Engineer: The starting design is a nanobody against an HTH arsR-type domain-containing protein from unclassified Bacteroidota, possibly just one domain of it.

Target: MKIVFELTGVNKFQNGGLNGELNGELNKGQQKVFKEIILKPGINASLISKKLNIPFSTVDKHIRVLLKLSIIERRGSKKTGGYYAI

Starting nanobody: QVQLQESGGGLVQAGGSLRLSCAASERSVSRMTVGWFRQAPGREREFLAQIIGLVDLPYYAESVKDRTTISRDNAKNTVYLEMNNLNADDTGIYFCAASRRRRKLKEAEVDYWGQGTQVTVSS

How does it sit?

Analyst: All structures and binding effects here are computed predictions, not experimental observations. Numbering is sequential along each chain. The binder's CDR2 lies against a target helix: Ile52 meets Ile38, Leu54 meets Phe34 and nearby Ile71, Val55 meets Gln31, Phe34 and Lys35, and Leu57 meets Ile38 and Leu39.

In CDR3, Arg101 rests on the target's terminal Ile86, while Arg102 touches Phe34 and forms a backbone-to-backbone hydrogen bond with Ile86. Arg103 hydrogen-bonds to the target's Ala85 backbone, close to the like-charged Arg75.

Engineer: The first round changes the binder's Leu54 to Val and Arg101 to Leu. What happens?

Analyst: Predicted binding is weaker. No reliable pose emerges, so the new contacts are unknown. Valine may be too short to reach the target's Phe34 and Ile71, but the Arg101 substitution could equally be responsible.

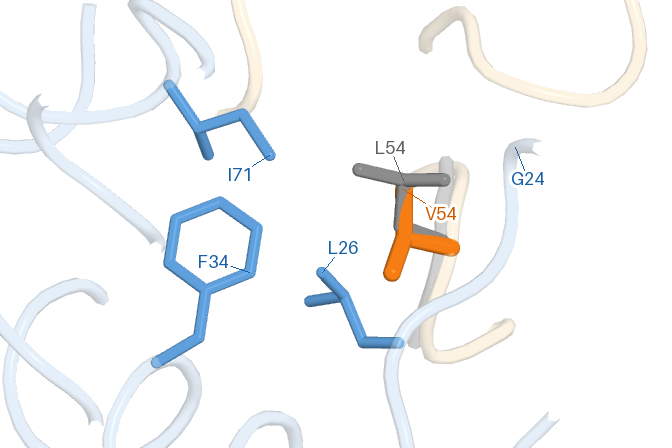
Leu54 to Val, overlaid on the earlier pose near Leu26, Phe34 and Ile71, with the old side chain gray, the new one orange and target residues blue. Dashes in these pictures mark polar contacts in a single prediction; the text follows the consensus of the predictions, so the two can differ.

Engineer: What about Ser99 to Ala with Arg103 to Ile, both in CDR3?

Analyst: The pair is predicted to be deleterious, and its placement is uncertain. Ser99 has no stable target contact. Isoleucine removes a positive charge near the target's Arg75, but its side chain cannot hydrogen-bond to Ala85, which may matter.

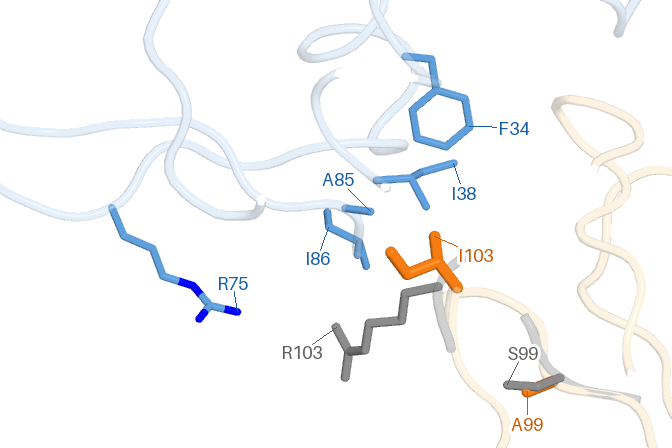
Ser99 to Ala and Arg103 to Ile, overlaid on the earlier pose near Arg75, Ala85 and Ile86.

Engineer: And Leu57 to Lys with Tyr59 to Lys, in CDR2?

Analyst: That is expected to hurt badly, leaving no dependable pose. Leu57 lies against the target's Ile38 and Leu39, which Tyr59 just grazes. Charged side chains probably suit this greasy patch poorly.

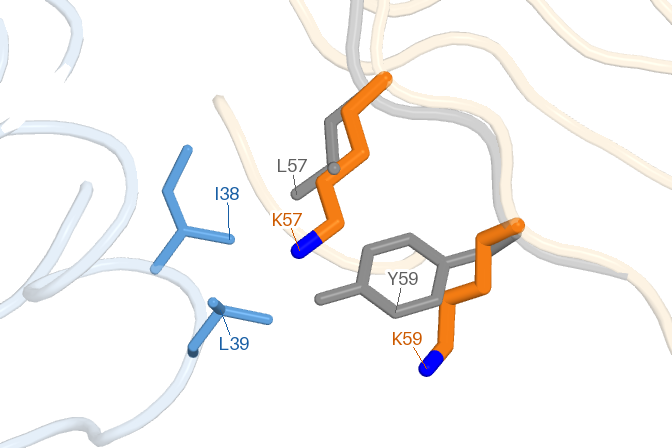
Leu57 to Lys and Tyr59 to Lys, overlaid on the earlier pose beside Ile38 and Leu39.

Engineer: Suppose Arg101 goes to Leu and Arg103 to Met?

Analyst: Predicted binding is weaker, with no trustworthy structure to inspect. Both side chains could pack, but neither offers arginine's hydrogen bonding, which may cost the link to the target's Ala85. The starting design remains the incumbent.

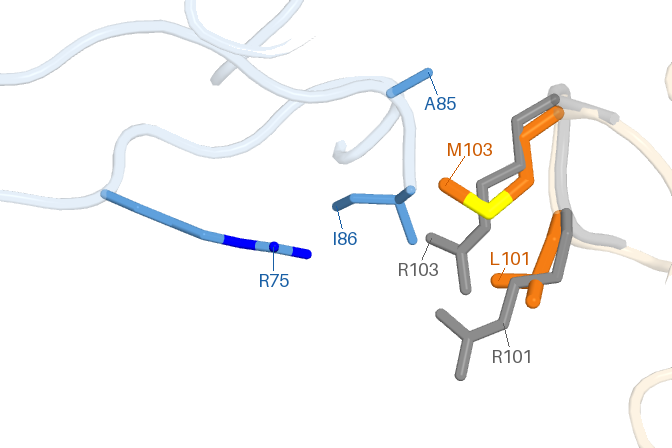
Arg101 to Leu and Arg103 to Met, overlaid on the earlier pose near Arg75, Ala85 and Ile86.

Engineer: What does Arg102 to Tyr do?

Analyst: It is predicted to be strongly beneficial, and this variant becomes the incumbent. Tyrosine keeps the Phe34 contact and the backbone bond to Ile86, and also reaches the target's Ile71. An aromatic ring plausibly covers these nonpolar residues better than a flexible, charged chain. The gain comes even though Arg103 loses its bond to Ala85.

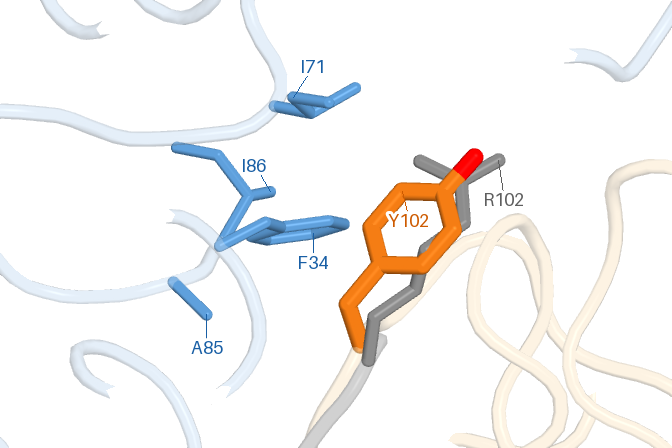
Arg102 to Tyr, with the target's Phe34, Ile71, Ala85 and Ile86.

Engineer: With Tyr102 carried forward, how does Ile52 to Asn fare in CDR2?

Analyst: Predicted binding is much weaker. Isoleucine sits against the target's Ile38, whereas polar asparagine only brushes it and Phe34. Leu54 also loses a contact it has with Leu26 in the incumbent. New contacts, Leu57 with Lys35 and Arg103 with the Ile86 backbone, apparently cannot replace that hydrophobic packing.

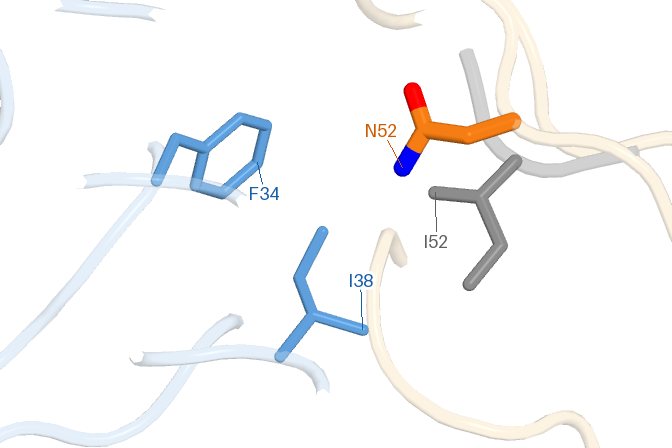
Ile52 to Asn, with the target's Phe34 and Ile38.

Engineer: Next is Leu54 to Ser with Tyr102 to Gln.

Analyst: Together they are predicted to be very damaging, and the pose is unreliable. Both original residues cover the target's Phe34 and Ile71, with Leu54 also reaching Leu26. Polar replacements probably leave that surface poorly covered, though their separate effects are unknown.

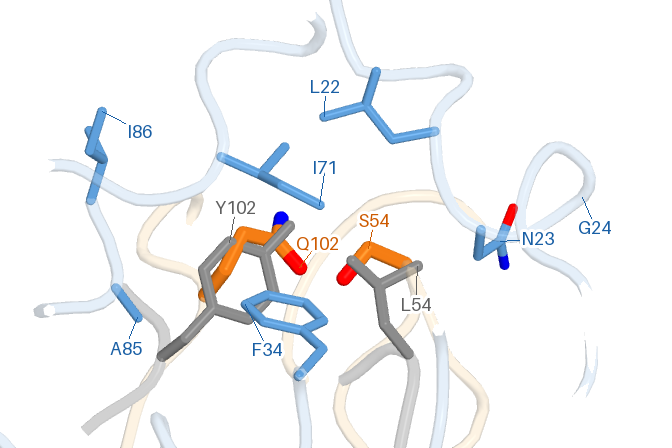
Leu54 to Ser and Tyr102 to Gln, near the target's Leu22, Phe34, Ile71 and Ile86.

Engineer: What about Arg31 to Gly in CDR1, with Arg101 to Ser?

Analyst: This round is expected to hurt considerably. Position 31 loses its contact with the target's Gly24, and Ser101 trades packing on Ile86 for a hydrogen bond to its backbone. The binder shifts, bringing Leu54 onto Leu22 and Arg103 onto Ala85, away from Arg75. The packing lost with the long side chains may outweigh those gains.

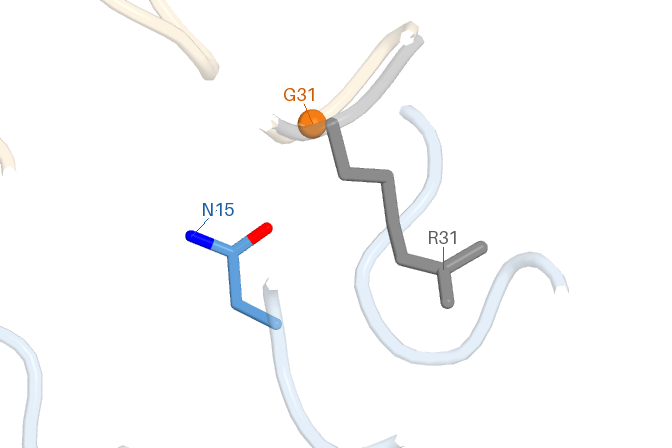
Arg31 to Gly near the target's Asn15, with the old binder overlaid on the new pose.

Engineer: And Val55 to Tyr, in CDR2?

Analyst: Predicted binding is far weaker, with no convincing placement. Valine nestles against the target helix at Gln31, Phe34 and Lys35, where a large ring may not fit.

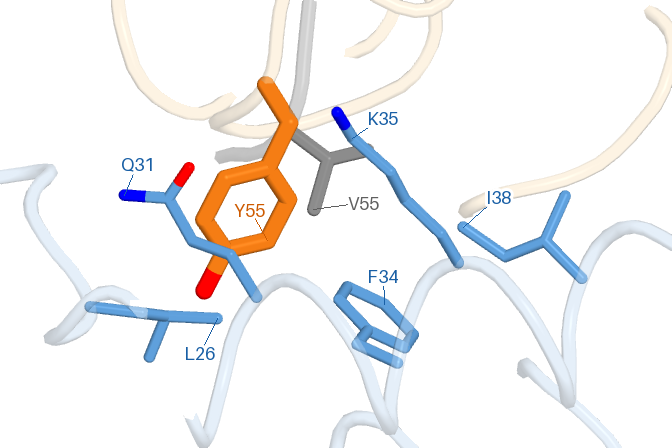
Val55 to Tyr, overlaid on the earlier pose near Gln31, Phe34, Lys35 and Ile38.

Engineer: How about Val55 to Gln?

Analyst: That is predicted to be strongly deleterious too, again without a settled pose. Glutamine and tyrosine are both longer than valine and lack its branch next to the backbone, suggesting that this spot needs a compact shape.

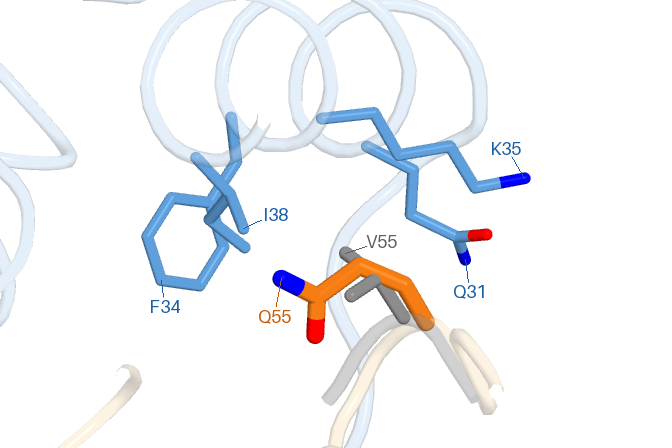
Val55 to Gln, overlaid on the earlier pose near Gln31, Phe34, Lys35 and Ile38.

Engineer: What comes of Ile52 to Thr with Arg103 to Glu?

Analyst: The combination is expected to hurt severely. Glu103 turns the like-charge encounter with the target's Arg75 into a salt bridge and packs against Ile86, but Thr52 scarcely reaches Ile38. As with asparagine, lost packing at 52 is a plausible cause. Glutamate's own effect remains unknown.

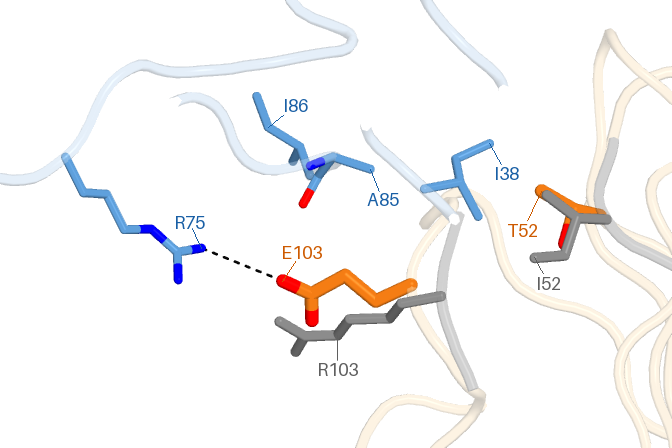
Ile52 to Thr and Arg103 to Glu, with the target's Ile38, Arg75, Ala85 and Ile86.

Engineer: And Arg101 to Gly by itself?

Analyst: Predicted binding is weaker. Glycine retains only a faint contact with the target's Ile86, and Leu54 leaves Leu26, although Leu57 gains Lys35 and Arg103 gains Ala85. Reduced packing or a floppier CDR3 could explain it.

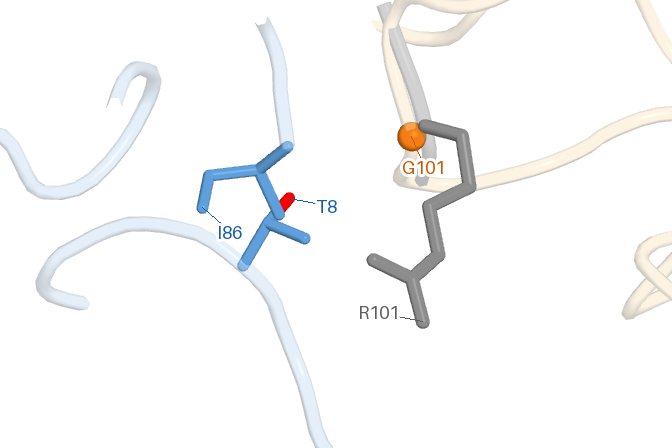
Arg101 to Gly near the target's Thr8 and Ile86, with the old binder overlaid on the new pose.

Engineer: What if Leu57 goes to Gly and Tyr102 to Phe?

Analyst: That is predicted to be highly damaging, and no clear pose results. Phenylalanine preserves the ring that faces the target's Phe34 and Ile71, while glycine deletes the side chain covering Ile38 and Leu39. The deletion is the likelier cause, but this round cannot separate them.

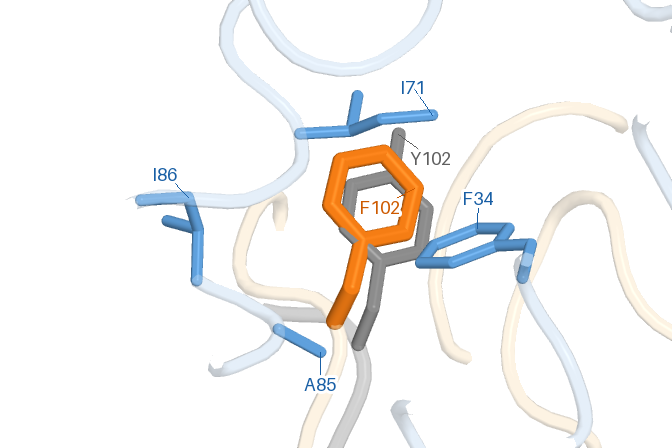
Tyr102 to Phe, overlaid on the earlier pose near Phe34, Ile71, Ala85 and Ile86.

Engineer: Now Val55 to Thr with Tyr59 to Phe, both in CDR2?

Analyst: The pair is predicted to be advantageous and joins Tyr102 in the new incumbent. Threonine, shaped much like valine, keeps the target's Phe34 and Lys35 but drops Gln31. Phe59 settles on Ile38 and Leu39, where tyrosine has no lasting contact, perhaps because a ring without a hydroxyl suits that patch. The binder's Asp56 also gains a salt bridge to Lys35, while Arg101 leaves Ile86. Neither substitution can take sole credit.

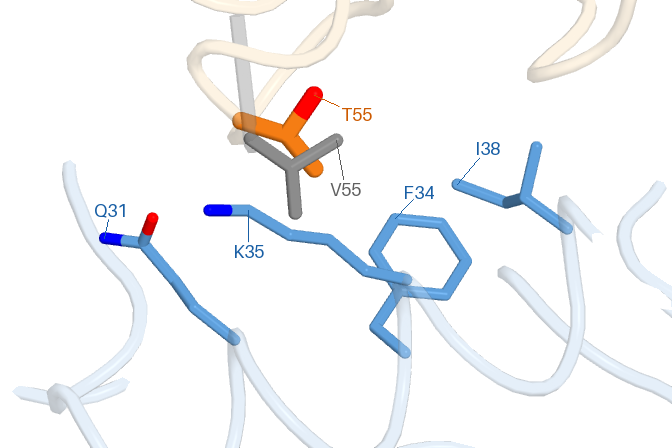
Val55 to Thr, with the target's Gln31, Phe34, Lys35 and Ile38.

Engineer: From there, what about Asp56 to Val with Tyr102 to Arg?

Analyst: Predicted binding is much weaker, and the arrangement is uncertain. Valine cannot form the salt bridge to the target's Lys35, and arginine removes the ring covering Phe34 and Ile71. Either loss could contribute.

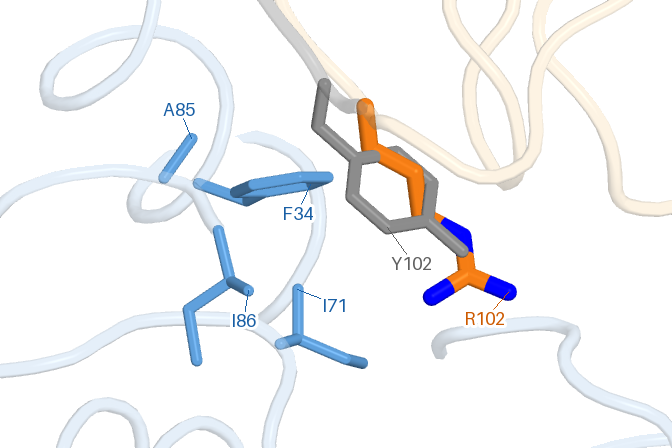
Tyr102 to Arg, with the target's Phe34, Ile71, Ala85 and Ile86.

Engineer: And Tyr102 to Arg alone?

Analyst: The reversal is predicted to be strongly deleterious by itself. Arginine keeps Phe34 and the backbone bond to Ile86, but loses the target's Ile71, and the binder shifts. This supports the inference that tyrosine's advantage lies in side-chain packing.

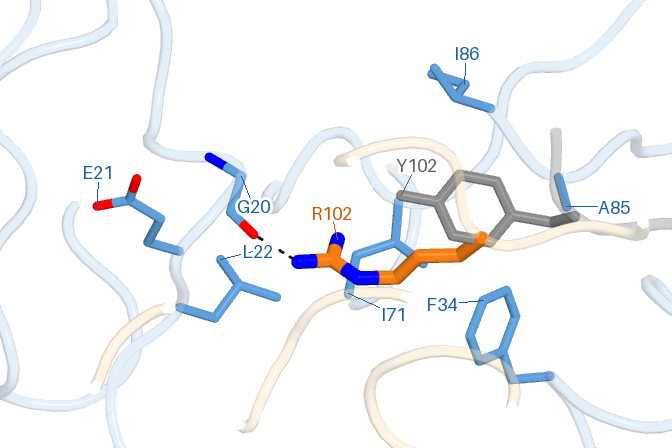
Tyr102 to Arg, with target residues including Leu22, Phe34, Ile71 and Ile86.

Engineer: How does Asp56 to Gly with Arg103 to Tyr fare?

Analyst: It is expected to hurt greatly, with no credible pose. Tyrosine removes the like charge near the target's Arg75, but glycine gives up the Lys35 salt bridge and may loosen CDR2. Their individual effects are unresolved.

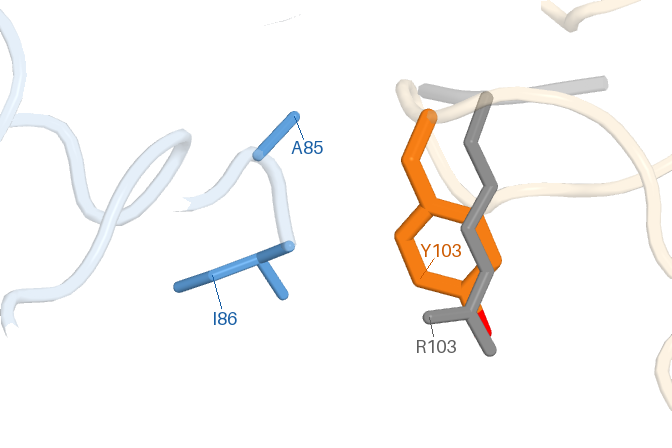
Arg103 to Tyr, with the target's Ala85 and Ile86.

Engineer: Which design is best overall?

Analyst: The one carrying Val55 to Thr, Tyr59 to Phe and Arg102 to Tyr. Its predicted binding is far stronger than the starting design's, though confidence in the modelled interface is moderate.

Final nanobody: QVQLQESGGGLVQAGGSLRLSCAASERSVSRMTVGWFRQAPGREREFLAQIIGLTDLPFYAESVKDRTTISRDNAKNTVYLEMNNLNADDTGIYFCAASRRYRKLKEAEVDYWGQGTQVTVSS

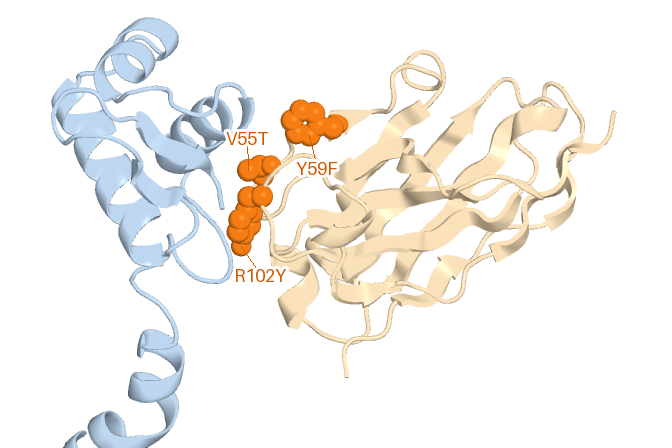
The final complex, with the target pale blue, the binder pale orange and side chains that differ from the start as orange spheres.

Engineer: So what does this target want from a binder?

Analyst: The predictions favor hydrophobic coverage of its helix and the neighboring loop residues. The clearest case is the binder's Tyr102, whose ring covers Phe34 and Ile71 while its backbone pairs with Ile86. Leu54 covers Leu26 and Ile71, and Leu57 and Phe59 share Ile38 and Leu39. Position 55 appears to need a compact, branched residue against Phe34 and Lys35, beside an acidic Asp56 that pairs with Lys35. Arg31 adds contact with the target's Asn23 and Gly24.

The predictions also favor keeping Ile52 and Arg101, although neither is a main contact in the final model. They argue against long side chains at 55, polar ones at 52, glycine at 101 and arginine at 102. Shrinking or adding polarity at 54 and 57 also looks unfavorable, though only paired substitutions support that. Arg103 still sits near the target's Arg75, but every variant replacing it carries a second substitution and has weaker predicted binding, so relieving that repulsion has no demonstrated benefit.